The binder, an antibody Fv, covers a mostly helical surface on a helix-turn-helix DNA-binding domain protein. Hydrophobic side chains lie among acidic and basic ones here, beside a short loop. Every structure and outcome below comes from prediction, and no binding has been measured.

Target: MLSTGATISRTVENLLAIMVSEDRDRLAGSTVRRVYSEKLKALATHLGVSEAYLPRKIQAGTWDAKELDQLAEFFEMWPGDFVPGPGDAETETEKA

Starting design: VH: EVQLLESGGGLVQPGGSLRLSCAASGFNSISYVDSWVRQAPGKGLEWVSAIKYRGDKTYYADSVKGRFTISRDNSKNTLYLQMNSLRDEDTAVYYCAKGVLLFLFRLRVDWGQGTLVTVSS VL: DIQMTQSPSSLSASVGDRVTITCQASQDIGGNLNWYQQRPGKAPKLLIFEVDGLQTGVPSRFSGSGSGTDFTFTISSLQPEDIATYYCQQDYIYPLTFGQGTKLEIK

Co-folded model of the target and the binder:
Amino acid sequence: MLSTGATISRTVENLLAIMVSEDRDRLAGSTVRRVYSEKLKALATHLGVSEAYLPRKIQAGTWDAKELDQLAEFFEMWPGDFVPGPGDAETETEKA
Amino acid sequence: EVQLLESGGGLVQPGGSLRLSCAASGFNSISYVDSWVRQAPGKGLEWVSAIKYRGDKTYYADSVKGRFTISRDNSKNTLYLQMNSLRDEDTAVYYCAKGVLLFLFRLRVDWGQGTLVTVSS
Amino acid sequence: DIQMTQSPSSLSASVGDRVTITCQASQDIGGNLNWYQQRPGKAPKLLIFEVDGLQTGVPSRFSGSGSGTDFTFTISSLQPEDIATYYCQQDYIYPLTFGQGTKLEIK
């Protein structure tokens, strides 16, 4: 059983992998690692953290509520989509 | 760790059909690309087909285009290869391979054990 | 389609020898070149991704280099367990293609 923070990080990693798969343009000639690096850079910018710090943050699983909202915005998802499992009800929002 | 298990191989006559499956277990990693690769007896590796995670982009070797269809069911974590109009030259061991993006800029390709397809009169 | 040409097709070497295998692409593929090992009777195993990245658990005696059209795979000190066929593979443009393989034997 993963902690909530580890579950969020796993979801971020999976969403990054999907983005890399979708954005790796054959015509761009980019390697998988290069496309991944660009997506990490974009996410770091969105979160307001350095590129060097973001990998450590993902590995540590240290996410707060504001950051969860930023992830949801970046990936165009709901905050509740990051925490599946026994308590997988959506994070409560004003729009519910 | 991921385990990939191919199934659906067997003996079939030319013009026949088979459906191969590749079930992944033990982990929920999302692959950035899934592939079928085949190897005829005593020969080298030949890429056959690939599919992106969402299933919206598929690719085929010219030798199988129009006869084989790759698909996936993400809810079952299973990759498929529908093989129609089989020919003698399709005889091979068929492997599934899943390209996985690991954290910290590492890549891994997981392979199944292979399933034998024999096309013979 | 991109043709991948390996050299040599086979080779025999002694334990401890430095082994070099080359791979040439029919067009510029940048760094989109992978190396696989296939031991007799086994599924292929990725050793090196994108020219020079070692997959986790792969011994440091394996290395890769090159860019564009010319790529090299090296085993710095051959071990008995390295008996296998080695393949280069491009993943730059579909259809993906493998080299014809290099069968490595120990004397």

Binder residues are marked HC (heavy chain) or LC (light chain) and numbered sequentially along each chain; unmarked residues belong to the target. Each variant is made from, and compared with, the best design so far, called the reference.

## Variant 1: CDR-H2 and the CDR-L2 region

With HC Y53L and R54H plus LC F49L and G53W, predicted affinity is lower. HC His54 trades arginine's salt bridge to Glu22 for a hydrogen bond, while HC Leu53 still rests on Ile18. At Arg33, framework LC Leu49 loses most of phenylalanine's packing, though LC Trp53 adds some. The pose also shifts, obscuring the cause. The starting design remains the reference.

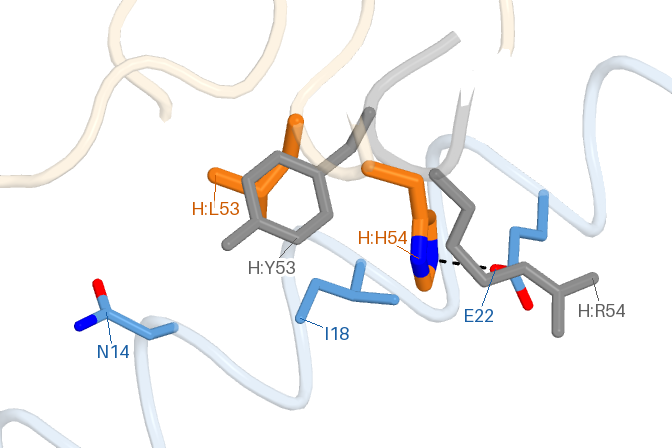
HC R54H and Y53L near Asn14, Ile18 and Glu22, with old side chains gray, new ones orange and target residues blue. In every panel, a dashed line is a polar contact in that particular model; the text follows the consensus of the predictions, so the two can differ.

## Variant 2: CDR-H1

HC I30V and Y32P improve the modelled interface. HC Val30 keeps the packing on Asn14 and Ile18 and adds a backbone hydrogen bond to Asn14. HC Pro32 gives up tyrosine's contacts with Ser21 and Val32 to sit on Ala17. The pose shifts, and HC Leu101 now reaches Val32. Compact side chains may let the loop settle against the helix. Both edits are carried forward.

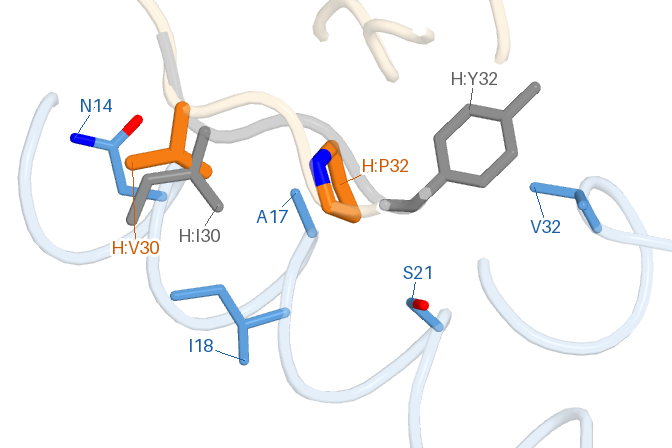
HC I30V and Y32P with Asn14, Ala17, Ile18, Ser21 and Val32.

## Variant 3: Loops on both chains

Combining HC Y53Q and F103L with LC E50R and Y92T is expected to reduce affinity sharply. No reliable pose emerges, so only the old contacts offer clues. LC Glu50, in CDR-L2, normally forms a salt bridge with Arg33 and hydrogen bonds to the Val32 and Arg33 backbone. Arginine there would plausibly repel Arg33, although the other edits may contribute. The reference stands.

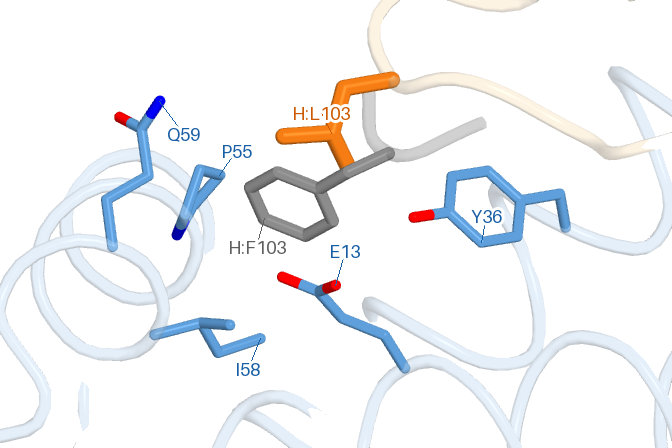
HC F103L, laid onto the earlier design's pose, with Glu13, Tyr36, Pro55, Ile58 and Gln59.

## Variant 4: The three HC loops

The variant carrying HC S29M, P32I, Y53L and F105Y is predicted to bind more weakly and is set aside. HC Tyr105 keeps Tyr36 but leaves Ser37 and Leu40 for Arg33, perhaps because its hydroxyl suits a more polar setting. HC Ile32 adds Ser21, HC Met29 only grazes the target, and HC Leu53 holds Ile18, which HC Val30 loses. Poorer hydrophobic packing is a possible explanation.

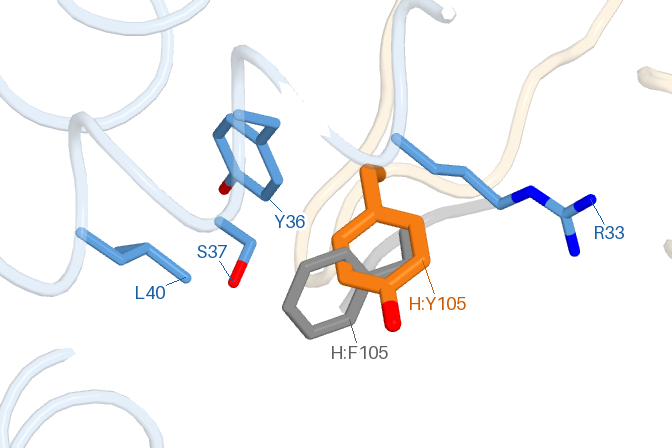
HC F105Y with Arg33, Tyr36, Ser37 and Leu40.

## Variant 5: CDR-H2, CDR-H3 and CDR-L1

The modelled interface deteriorates with HC Y53F, HC F103K and LC N32G. HC Phe53 preserves the Ile18 contact, but HC Lys103 retains only Glu13, abandoning Pro55, Ile58 and Gln59. A charged tip probably suits that largely nonpolar patch poorly. Glycine also removes the hydrogen bonds from LC Asn32 to Arg24 and the Gly29 backbone. None of these edits is kept.

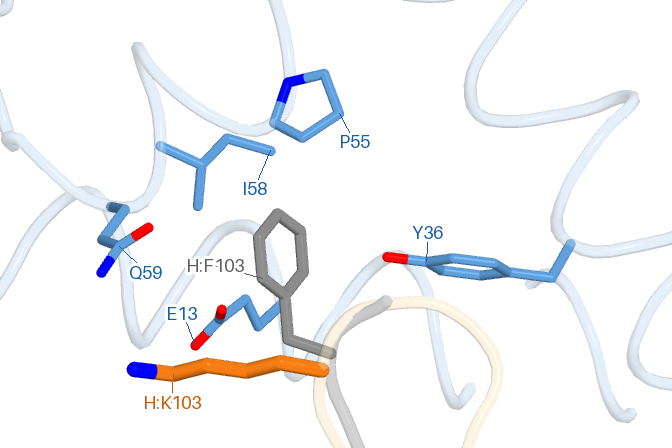
HC F103K with Glu13, Tyr36, Pro55, Ile58 and Gln59.

## Variant 6: CDR-H1 and CDR-H3

HC P32Y and L107G lower predicted affinity. The restored tyrosine regains Ser21 and Val32 in place of Ala17, but HC Gly107 has no side chain to cover Val32, and HC Leu101 loses that contact too. Leucine packing on Val32 may matter more than the tyrosine's contacts. The reference is unchanged.

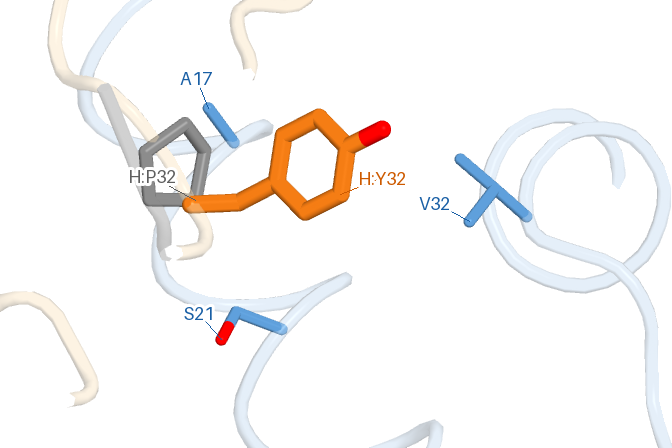
HC P32Y with Ala17, Ser21 and Val32.

## Variant 7: CDR-H2 and CDR-H3

Together, HC K52F, Y59F, L104G and F105L make the modelled interface deteriorate severely. Asp25 loses both its salt bridge to HC Lys52 and its hydrogen bond to HC Tyr59, and phenylalanines can supply neither. The lysine's hydrogen bonds to Ser21 also disappear. In CDR-H3, HC Gly104 releases Pro55 and HC Leu105 keeps only Tyr36. Polar and packing losses likely add up, and the variant is dropped.

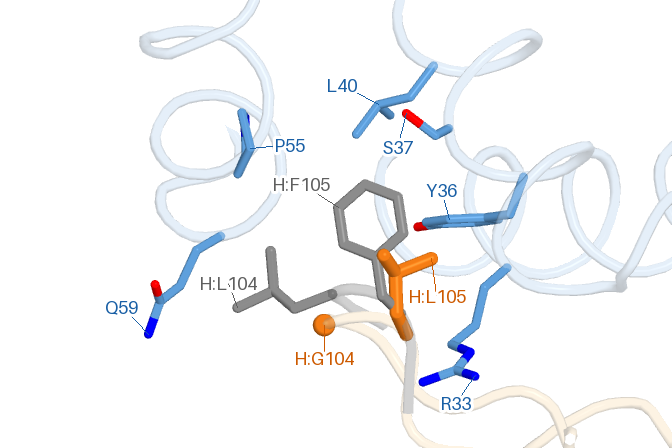
HC F105L and L104G with Arg33, Tyr36, Ser37, Leu40, Pro55 and Gln59.

## Variant 8: CDR-L3

LC D91H and Y92F leave predicted affinity about the same, so the reference stays. LC His91 replaces the salt bridge to Arg24 with a hydrogen bond and keeps the backbone bond. LC Phe92 lies against Gly29 as tyrosine does. Neither the charge nor the hydroxyl appears essential.

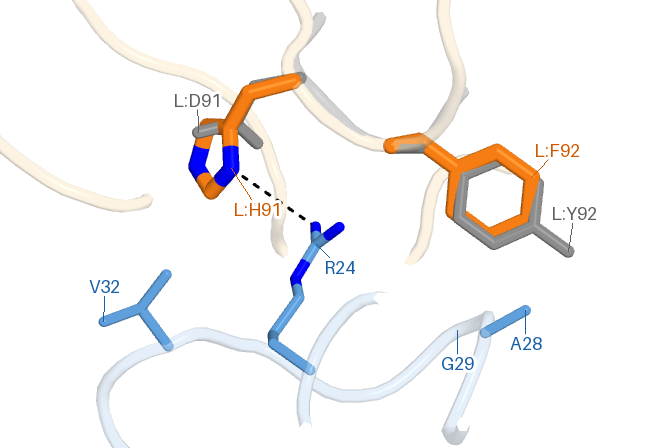
LC D91H and Y92F with Arg24, Ala28, Gly29 and Val32.

## Variant 9: CDR-H2 and CDR-H3

HC R54Y, K57R, F103L and R106L are expected to enhance affinity. HC Tyr54 exchanges a Glu22 salt bridge for packing on Ile18. HC Arg57 bridges both Glu22 and Asp25, where lysine only brushes Asp25. This plausibly gives the hydrophobic and acidic sites each a suitable partner. HC Leu103 loses Glu13 but holds Pro55, Ile58 and Gln59, and HC position 106 makes no lasting contact either way. All four edits enter the reference.

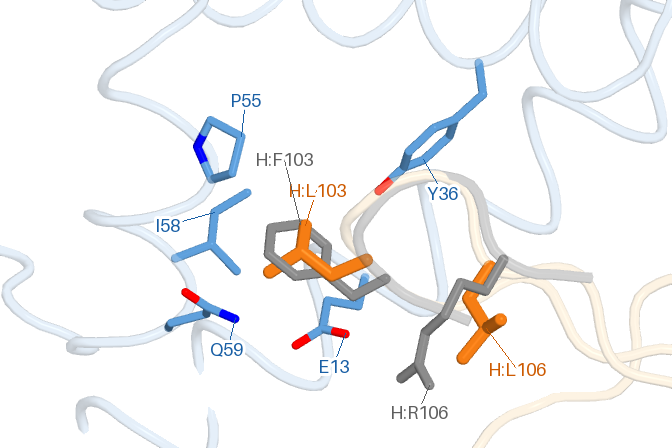
HC F103L and R106L with Glu13, Tyr36, Pro55, Ile58 and Gln59.

## Variant 10: The three LC loops

Predicted affinity is far lower with LC G31Y, E50N, G53K and D91Q, and the variant is discarded. The complex has no dependable pose. The edits remove the acidic partners of Arg33 and Arg24 and put larger residues at two glycines near Thr31 and Arg33. Since variant 8 tolerates losing LC Asp91, and variant 3 also replaces LC Glu50, that glutamate is the leading suspect, though never tested alone.

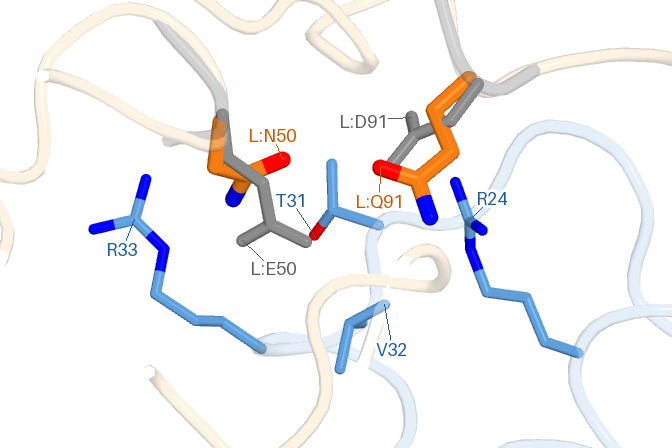
LC E50N and D91Q, laid onto the earlier design's pose, with Arg24, Thr31, Val32 and Arg33.

## Variant 11: CDR-H1 and CDR-H2

Reverting two residues with HC V30I and R57K makes little difference to the modelled interface. HC Ile30 reproduces valine's contacts with Asn14 and Ile18, while HC Lys57 keeps Glu22 and loses Asp25. Either pair seems adequate, which points indirectly to HC Pro32 as the source of the gain in variant 2. The reference is retained.

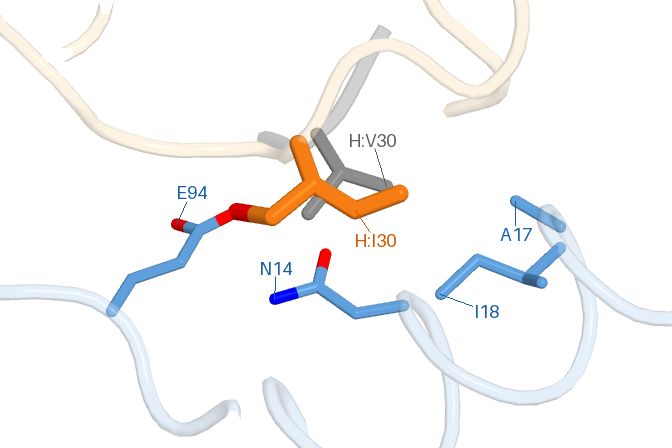
HC V30I with Asn14, Ala17, Ile18 and Glu94.

## Variant 12: Both chains

With HC Y54P and L101Y plus LC F49Y and Y94Q, the Fv is predicted to bind much more weakly. HC Pro54 loses Ile18. HC Tyr101 gains Ser21 and a hydrogen bond to Arg24 but loses Tyr36, so its ring may fit leucine's hydrophobic site badly. HC Tyr59 also loses its bond to Asp25. LC Tyr49 still packs on Arg33, and LC Gln94 gives up only a marginal Asp25 contact. Nothing is carried forward.

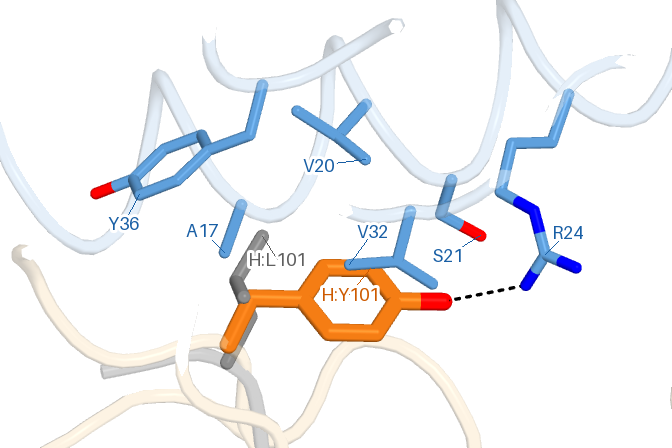
HC L101Y with Ala17, Val20, Ser21, Arg24, Val32 and Tyr36.

## Variant 13: CDR-H1, CDR-H3 and CDR-L1

Predicted affinity is higher with HC S29F, HC L102T and LC G31E. Where serine only skims Asn14, HC Phe29 lies against Arg10 and Glu13, whose long side chains offer a surface for the ring. HC Thr102 and LC Glu31 remain peripheral, but HC Leu103 gains backbone hydrogen bonds to Glu13 and Tyr36. These additions apparently outweigh some lost CDR-H3 packing. This variant becomes the reference.

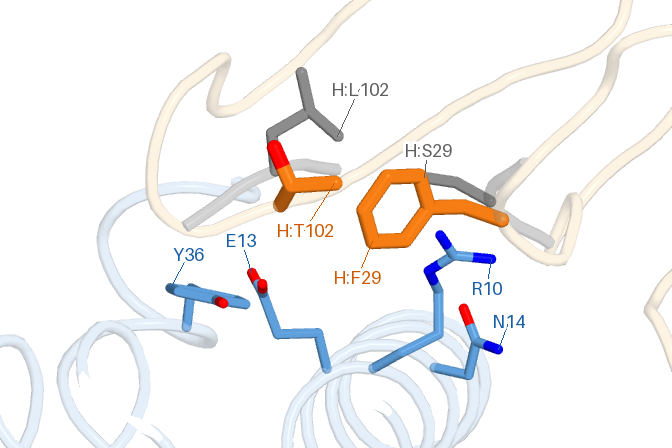
HC S29F and L102T with Arg10, Glu13, Asn14 and Tyr36.

## Variant 14: CDR-H1, CDR-H2 and CDR-L3

HC N28T and K52N with LC I93N are expected to leave affinity essentially unchanged. HC Thr28 swaps a backbone bond to Arg10 for contact with Glu94, and LC position 93 stays clear of the target. HC Asn52 loses Ser21 and Asp25 but hydrogen-bonds to Glu22, suggesting that a small polar residue can stand in for lysine. The reference holds.

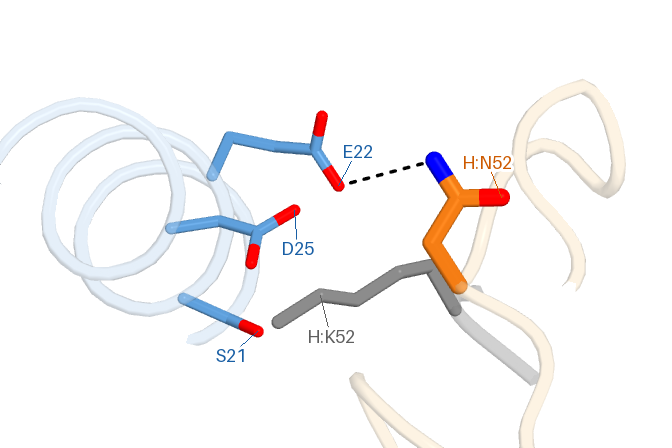
HC K52N with Ser21, Glu22 and Asp25.

## Variant 15: CDR-H1, CDR-H2 and CDR-L1

HC P32M, HC K52Y and LC N32E bring a large fall in predicted affinity and are not kept. HC Met32 preserves proline's contacts, and LC Glu32 gains a salt bridge to Arg24 while losing the Gly29 backbone bond. HC Tyr52 merely packs on Ser21. The links from HC Arg57 to Glu22 and HC Tyr59 to Asp25 also break. As in variant 7, an aromatic ring at HC position 52 may disrupt this polar network.

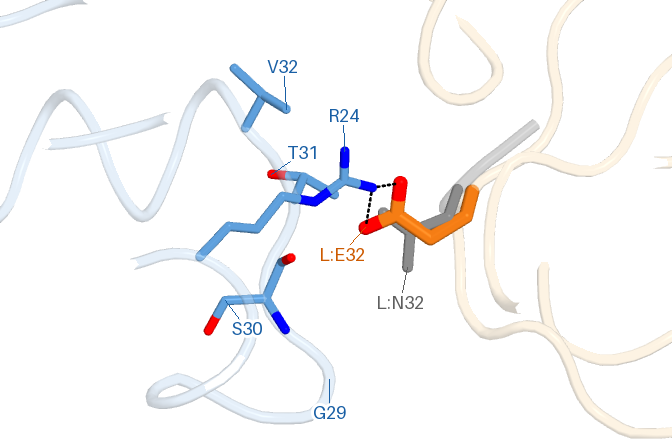
LC N32E with Arg24, Gly29, Ser30, Thr31 and Val32.

## What the target asks of a binder

The best design is variant 13, which includes the edits of variants 2 and 9. It is predicted to bind much more tightly than the starting design, with a confidently modelled interface.

Final design: VH: EVQLLESGGGLVQPGGSLRLSCAASGFNFVSPVDSWVRQAPGKGLEWVSAIKYYGDRTYYADSVKGRFTISRDNSKNTLYLQMNSLRDEDTAVYYCAKGVLTLLFLLRVDWGQGTLVTVSS VL: DIQMTQSPSSLSASVGDRVTITCQASQDIGENLNWYQQRPGKAPKLLIFEVDGLQTGVPSRFSGSGSGTDFTFTISSLQPEDIATYYCQQDYIYPLTFGQGTKLEIK

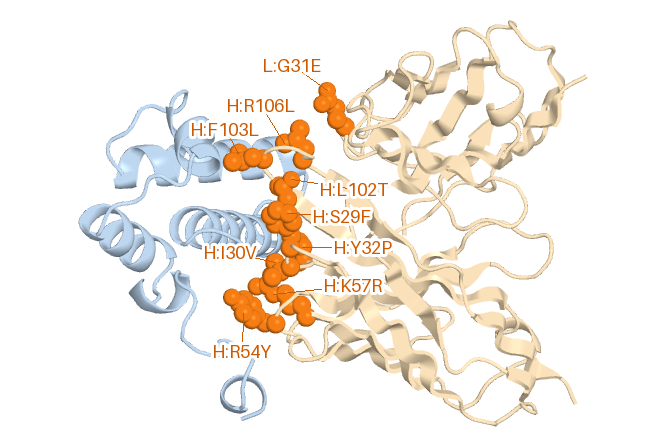
The final complex, with the target pale blue, the binder pale orange and side chains that differ from the start as orange spheres.

Because the edits come in groups, individual preferences remain inferences. Along the helix from Arg10 to Ser21, the predictions favor close packing: an aromatic at HC 29, valine or isoleucine at HC 30, proline at HC 32, and tyrosines at HC 53 and 54 over Ile18. They favor leucine at HC 101 against Ala17, Val20, Val32 and Tyr36, and a hydrophobic residue at HC 103 against Pro55 and Ile58.

For the charged sites, they favor lysine or asparagine at HC 52, a basic residue at HC 57 and tyrosine at HC 59, facing Glu22 and Asp25. Arg24 suits hydrogen-bonding partners at LC 32 and 91, and Arg33 suits glutamate at LC 50. The predictions argue against replacing that glutamate, placing aromatics at HC 52 or 101, putting lysine at HC 103, or trimming contacting side chains to glycine.